# Substitutions in a nanobody designed against a nucleotidyltransferase domain-containing protein

The target was a bacterial nucleotidyltransferase domain-containing protein.

Target sequence: MISDDIREELINGLREILSEKLDSIILYGSFARGDATSESDVDIALIINTSLNDDMRNAFLHWNALMDLKYEKVFSIVDIEREQIDKWGSVLPFYKNVKNEGIVLWKAA

Starting nanobody (numbered sequentially, not by an antibody scheme): EVQLVESGGGVVQPGGSLRLSCAASGFTVSNEWLYWYRQAAGIERELIASILDKNYTMYVKSVKGRFTISRDNSENTMYLQMNSLRAEDTGLYYCAKVDVYFDSSRYRYRPTKKYWGQGTLVTVSS

Computed backbone of the complex, before any changes:
């Protein structure tokens, strides 16, 4: 799995940048399955309530690059509108993988 | 040739202040992705502050509110103003430059190459 330091920094950073738009943070892919290698990306899905504005998107992109540099990993982070994953989660392969193998790192109350 | 030269380190009492400088040559500091790292004895080098394009700044929790990163384009120099210094701030301080590439197909920044200075020592001791 991912280290406690990475987990905490992902949660804190994403909540600070996205605030009330953030519904949940989901780890998926090889790190969620337990078969990650040293070459594996850290795959993260963000469930969001509405699309991000330009300022939030820019802050996210800068923060993402800093995370990559700090941990010498690729944090492959995609945002998914909650409505879309609710509608297509059992149909589209990507959404299905997130639902089936995802580990919820954080969820709004 | 990209070069970064840190200066301004020294010995200071707890609660004191220092300003570190990072003189750049071979590039202009405006709109570059620039960083301060520090390294305490026996610990890996850690990122503490960054200044990115459009002067977007980020700080780690342990220094936020006490340290301020800035740059002066006319002097081609980056600074780190360190206030309310603590014993745990003791270490070698390095400035760094990171070349970035915007990957439009993935809509993300990709760091490509990192350049380091030689470091300047800060000792916080009574």
């Amino acid at each position: 799995m991912i280290s406690d330091d990475i987990r905490e920094e992902l949660i804190n950073g994403l909540r600070e940048i996205l605030s009330e738009k953030l519904d949940s943070i989901i780890l998926y892919g090889s790190f969620a399955r337990g078969d990650a290698t040293s070459e594996s990306d850290v795959d993260i899905a963000l469930i969001i309530n509405t699309s991000l504005n330009d300022d939030m998107r820019n802050a996210f992109l800068h923060w993402n690059a800093l995370m990559d540099l700090k941990y010498e990993k690729v944090f492959s982070i995609v945002d998914i509108e909650r409505e879309q994953i609710d509608k297509w989660g059992s149909v589209l392969p990507f959404y299905k993988n997130v639902k089936n193998e995802g580990i919820v790192l954080w969820k709004a109350a | 040739e990209v070069q970064l030269v840190e200066s301004g380190g020294g010995v200071v009492q707890p609660g004191g202040s220092l300003r570190l400088s990072c003189a750049a040559s071979g590039f202009t500091v405006s709109n570059e992705w620039l960083y301060w790292y520090r390294q305490a004895a026996g610990i890996e080098r850690e990122l503490i502050a960054s200044i990115l394009d459009k002067n977007y700044t980020m700080y780690v929790k342990s220094v936020k509110g006490r340290f301020t990163i800035s740059r002066d384009n006319s002097e081609n120099t980056m600074y780190l103003q360190m206030n309310s210094l603590r014993a745990e701030d003791t270490g070698l301080y390095y400035c760094a430059k990171v070349d970035v590439y915007f990957d439009s197909s993935r809509y993300r920044y990709r760091p490509t190459k990192k350049y380091w200075g030689q470091g300047t020592l800060v000792t916080v001791s009574s």

Every structure and outcome below reflects a computational model's reading of the interface, not a laboratory measurement.

## 1. R108W

With R108W in the nanobody's CDR3, predicted binding was weaker. Neither this design nor the starting one could be placed reliably on the target, so contacts could not explain the difference. The starting sequence remained the working design.

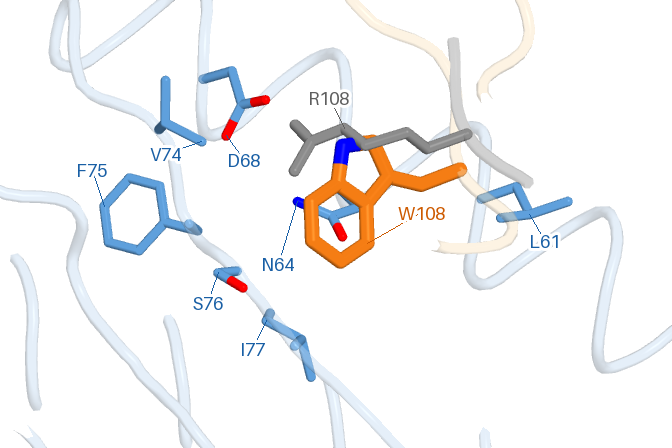
R108W, with the old side chain in gray, the new one in orange and target residues, including Asn64, Asp68 and Phe75, in blue. Here and below, any dashes link polar atoms that lie close in one sampled model; the description keeps to bonds found in a majority of the models.

## 2. M58W

M58W, in CDR2, gave a better predicted binder and became the working design. The nanobody now adopted a well-defined position, with its Trp58 resting against Leu66 in a target helix. The broad indole ring may have provided a hydrophobic anchor that flexible methionine did not.

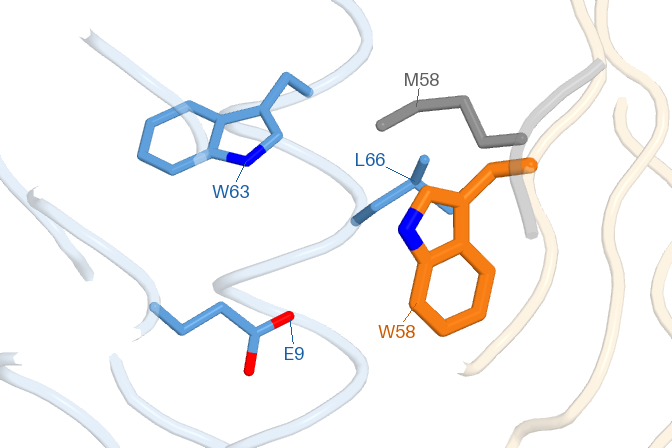
M58W with target Glu9, Trp63 and Leu66.

## 3. R108K

R108K was superior by the score and was kept. Binder Arg108 had formed a salt bridge with target Asp68 and a hydrogen bond to the backbone of target Phe75; lysine retained only the salt bridge. Elsewhere, binder Arg106 gained a salt bridge with target Asp41, while binder Tyr109 lost its packing against target His62. Lysine may have preserved the useful charge while letting CDR3 settle differently.

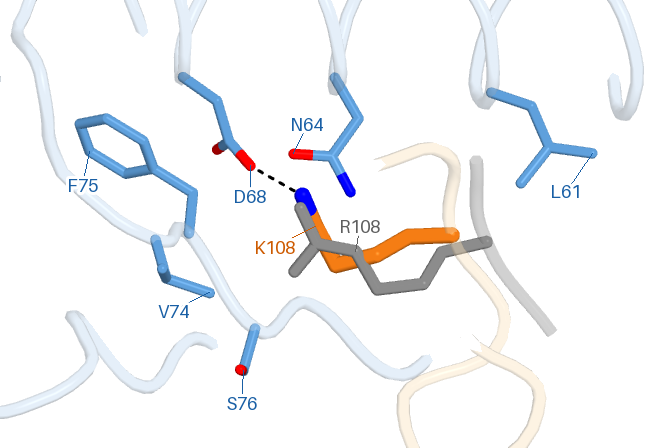
R108K with target residues including Asp68, Val74 and Phe75.

## 4. W58F

Predicted binding weakened with W58F. Binder Trp58 had lain against target Leu66, whereas phenylalanine made no consistent contact with the target. The smaller ring apparently could not fill the same space, and Trp58 was retained.

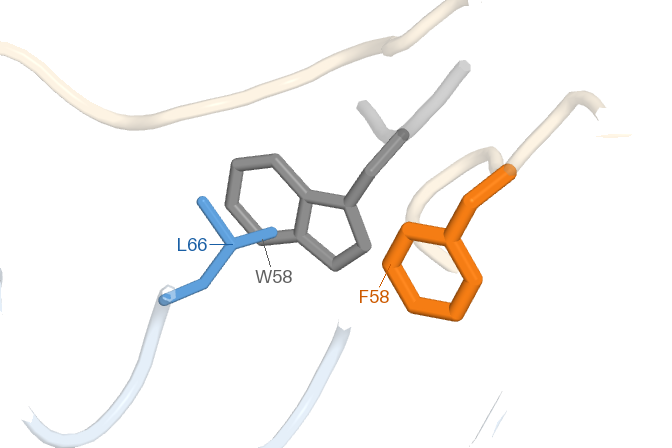
W58F with target Leu66.

## 5. K108H

K108H produced a far poorer predicted binder and was discarded. Binder Lys108 had paired with target Asp68, but with histidine the nanobody no longer had a reliable placement. Histidine is shorter and mostly uncharged at neutral pH, so it probably could not sustain that salt bridge.

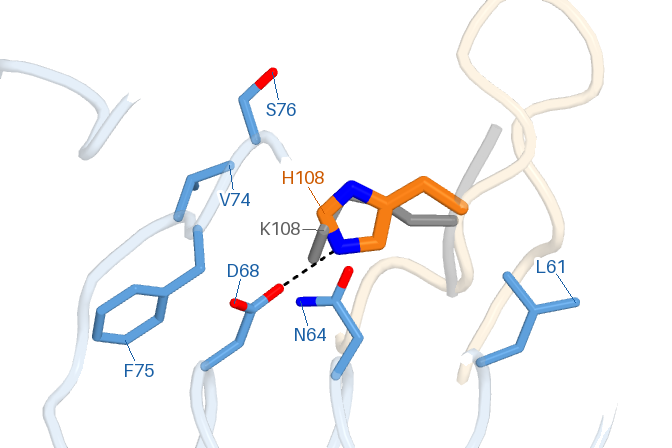
K108H with target residues including Asn64, Asp68 and Phe75.

## 6. Y109L

Y109L, in CDR3, was markedly inferior by the score. Binder Tyr109 had packed against target Leu61, and leucine contacted both Leu61 and the neighboring His62. The contacts alone therefore did not explain the loss, although a flat aromatic ring may fit this helix surface better than a branched side chain. Tyr109 stayed.

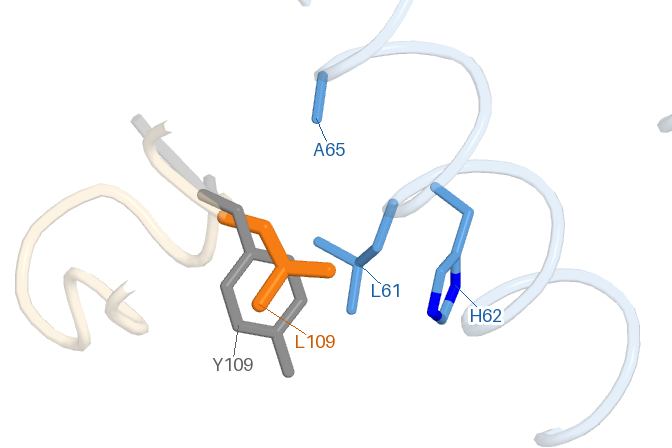
Y109L with target Leu61, His62 and Ala65.

## 7. S50F

With S50F, in CDR2, predicted binding was much weaker. Binder Ser50 had only grazed target Leu66, and the phenylalanine design yielded no dependable bound structure. There may have been too little room for a large ring, and the working design kept serine.

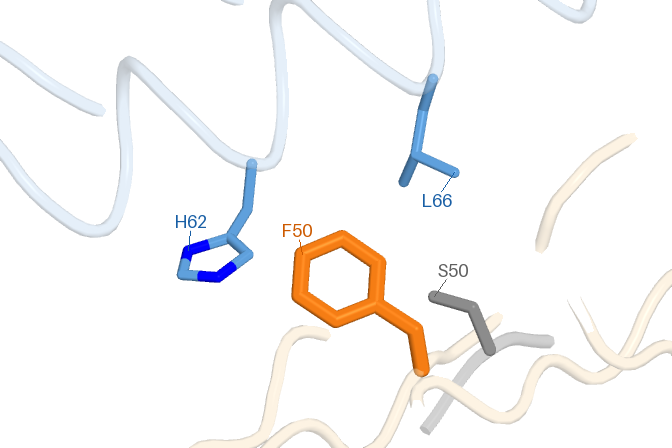
S50F with target His62 and Leu66.

## 8. K108Q

K108Q made the nanobody a poorer predicted binder and was not carried forward. Glutamine exchanged the lysine's salt bridge with target Asp68 for a hydrogen bond to the backbone of target Phe75. This suggested that a neutral hydrogen bond could not make up for the charge pair.

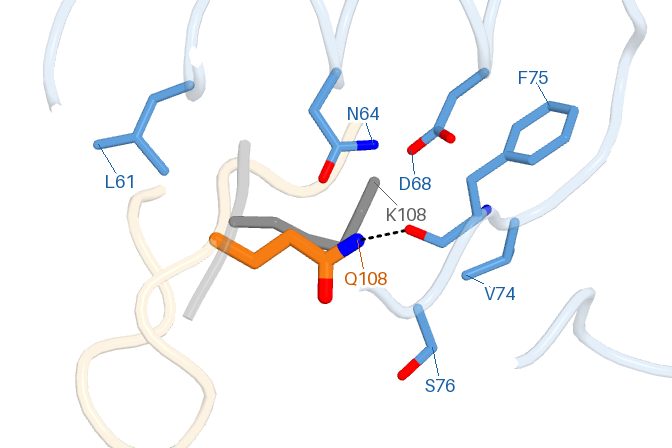
K108Q with target residues including Asp68, Phe75 and Ser76.

## 9. Y109H/R110S

The CDR3 double substitution Y109H/R110S was inferior by the score. Binder His109 packed against target Leu61, as tyrosine had. Binder Arg110 had lightly brushed target Asp68 and Val74, whereas serine had no persistent partner. The loss could not be assigned to either substitution alone, and neither was kept.

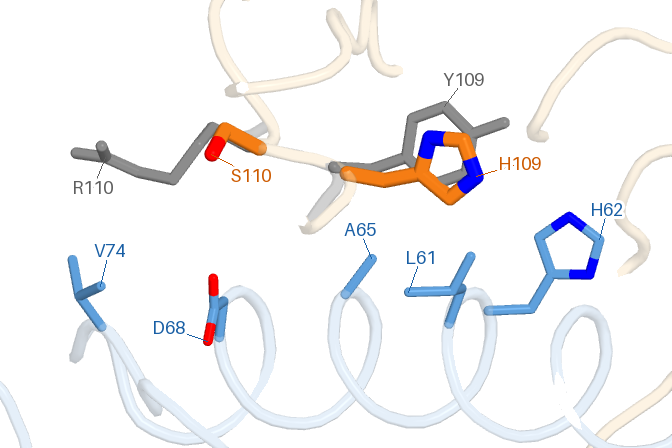
Y109H/R110S with target Leu61, His62, Ala65, Asp68 and Val74.

## 10. S50L

S50L gave a much poorer predicted binder and was dropped. Where binder Ser50 had sat at the edge of target Leu66, leucine left the complex without a well-defined arrangement. An aromatic and an aliphatic replacement had now behaved alike, suggesting that this position needed a small side chain, a polar one, or both.

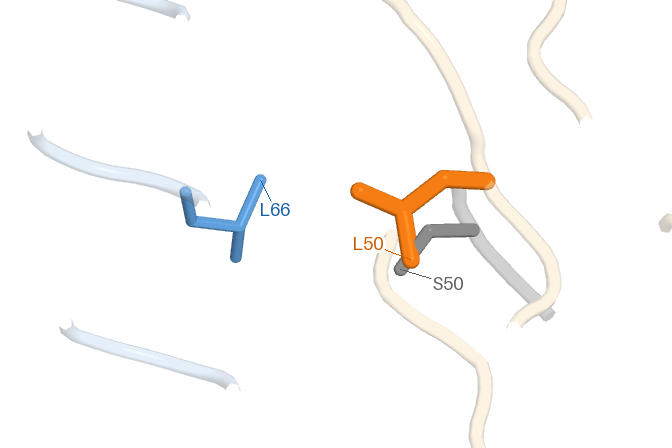
S50L with target Leu66.

## 11. Y107D/R110F

Predicted binding was stronger with Y107D/R110F, and both CDR3 substitutions entered the working design. Binder Tyr107 had packed against target Leu61; aspartate instead formed a salt bridge with target Arg57. Binder Phe110 kept the arginine's marginal contact with target Val74 but not that with Asp68, and binder Lys108 gained a hydrogen bond to the target's Phe75 backbone. The new charge pair was a plausible contributor, but neither substitution was tested alone.

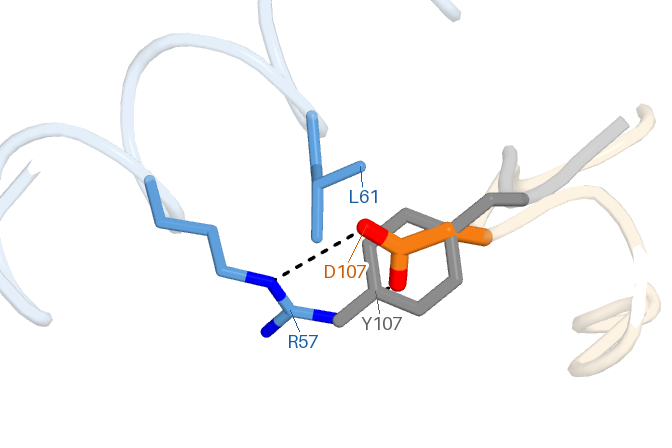
Y107D with target Arg57 and Leu61.

## 12. L52G

L52G, in CDR2, proved superior by the score and was adopted. Binder Leu52 had pressed against target His62, which glycine scarcely reached, and binder Asp53 lost both its hydrogen bond and its packing with that histidine. In exchange, binder Leu47, Lys54 and Phe110 gained packing against target Leu66, Asn58 and Val74, respectively. Removing the side chain, or freeing the backbone, may have allowed the rest of the nanobody to seat more closely.

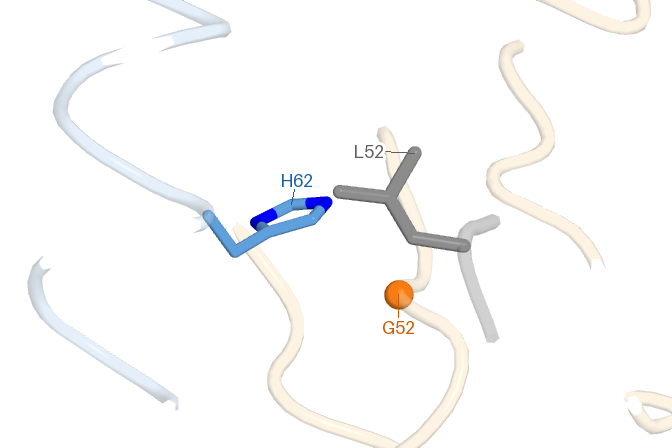
L52G with target His62.

## 13. Y109L

Repeated on the updated working design, Y109L led to weaker predicted binding. Tyrosine and leucine both contacted target Leu61. Binder Tyr35 gained packing against target Leu66, binder Lys54 traded its contact with target Asn58 for a salt bridge to Asp55, and binder Trp33 lost its packing against target Ala65. These mixed changes offered no clear cause, but tyrosine had now outperformed leucine in two backgrounds and was retained.

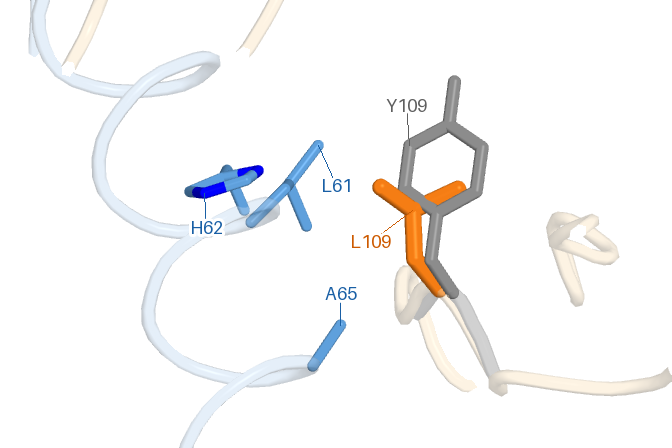
Y109L with target Leu61, His62 and Ala65.

## 14. W58F

W58F, tested in the newer background, gave a poorer predicted binder. Binder Trp58 had by now acquired a hydrogen bond to target Glu9 and lay against target Leu66 and Lys70. Phenylalanine packed against target Ile17, His62, Trp63 and Leu66 but lacked the indole NH needed for that bond. Because tryptophan had also been preferred before the bond appeared, its size and shape probably mattered too. Trp58 stayed.

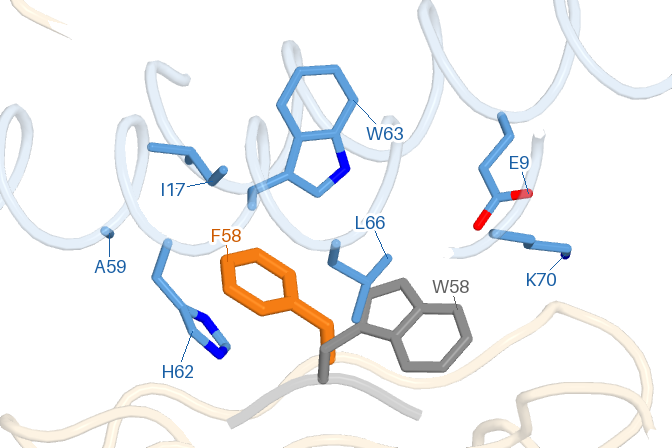
W58F with target residues including Glu9, Ile17, His62, Trp63, Leu66 and Lys70.

## 15. Y35F

Y35F, in CDR1, strengthened predicted binding and was carried forward. Binder Tyr35 had contacted target Leu69, whereas phenylalanine reached both Leu66 and Leu69. The binder's framework residue Leu47 meanwhile lost its packing against target Leu66. Removing the polar hydroxyl probably suited this hydrophobic patch.

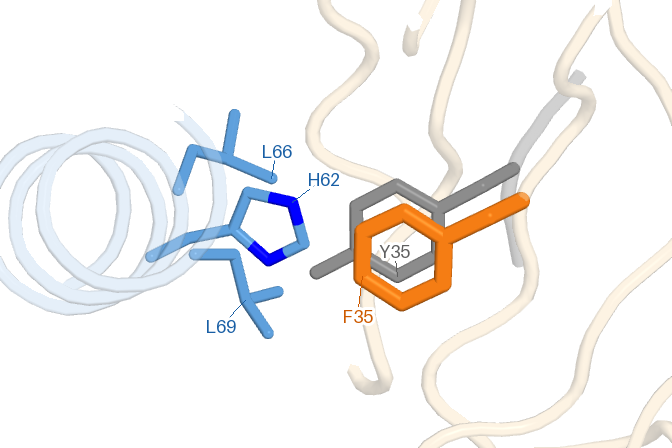
Y35F with target His62, Leu66 and Leu69.

## 16. F35L

F35L was superior by the score and was kept. Binder Leu35 held the contact with target Leu69 but gave up the one phenylalanine had made with Leu66. Binder Trp33 and Ser50 now packed against that Leu66, and the backbone of binder Gly52 gained a hydrogen bond to target His62. A smaller, still nonpolar side chain may have let its neighbors approach the helix.

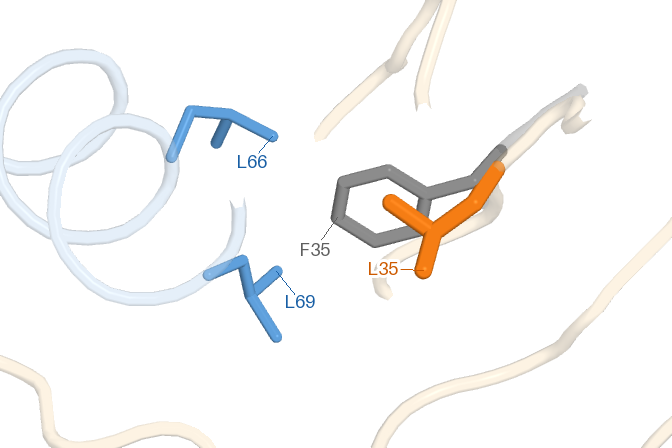
F35L with target Leu66 and Leu69.

## The final design and what the predictions favor

The best design carried Y35L/L52G/M58W/Y107D/R108K/R110F. It was a far better predicted binder than the starting nanobody, and its interface was modelled with confidence.

Final sequence: EVQLVESGGGVVQPGGSLRLSCAASGFTVSNEWLLWYRQAAGIERELIASIGDKNYTWYVKSVKGRFTISRDNSENTMYLQMNSLRAEDTGLYYCAKVDVYFDSSRDKYFPTKKYWGQGTLVTVSS

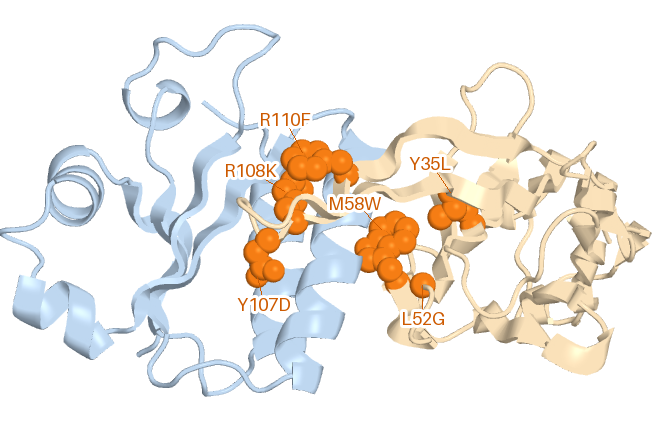
The final complex, with the target in pale blue, the nanobody in pale orange and the side chains that differ from the start as orange spheres.

The predictions favored a binder that covered the hydrophobic face of a target helix. Binder Trp58 lay against target Leu66 and Lys70, and binder Tyr109 against target Leu61; these large aromatics were preferred over the alternatives tried. At binder position 35, facing target Leu69, a compact nonpolar side chain did best. Binder Trp33, Leu47, Tyr56 and Pro111 added packing along the helix but were never varied, and binder Phe110 covered Val74 on a target strand.

Complementary charges surrounded this core. The clearest preference was for lysine at binder position 108, opposite target Asp68. Binder Asp107 paired with target Arg57, although its benefit was seen only together with Phe110. Binder Arg106, Lys61 and Lys64 formed salt bridges with target Asp41, Glu8 and Glu16, respectively, whose importance went untested.

Near target His62 and Leu66, the predictions favored small binder residues: serine at 50 and glycine at 52. They argued against bulky hydrophobic side chains at 50, phenylalanine at 58, loss of the positive charge at 108 and leucine at 109, even where a replacement touched more of the target.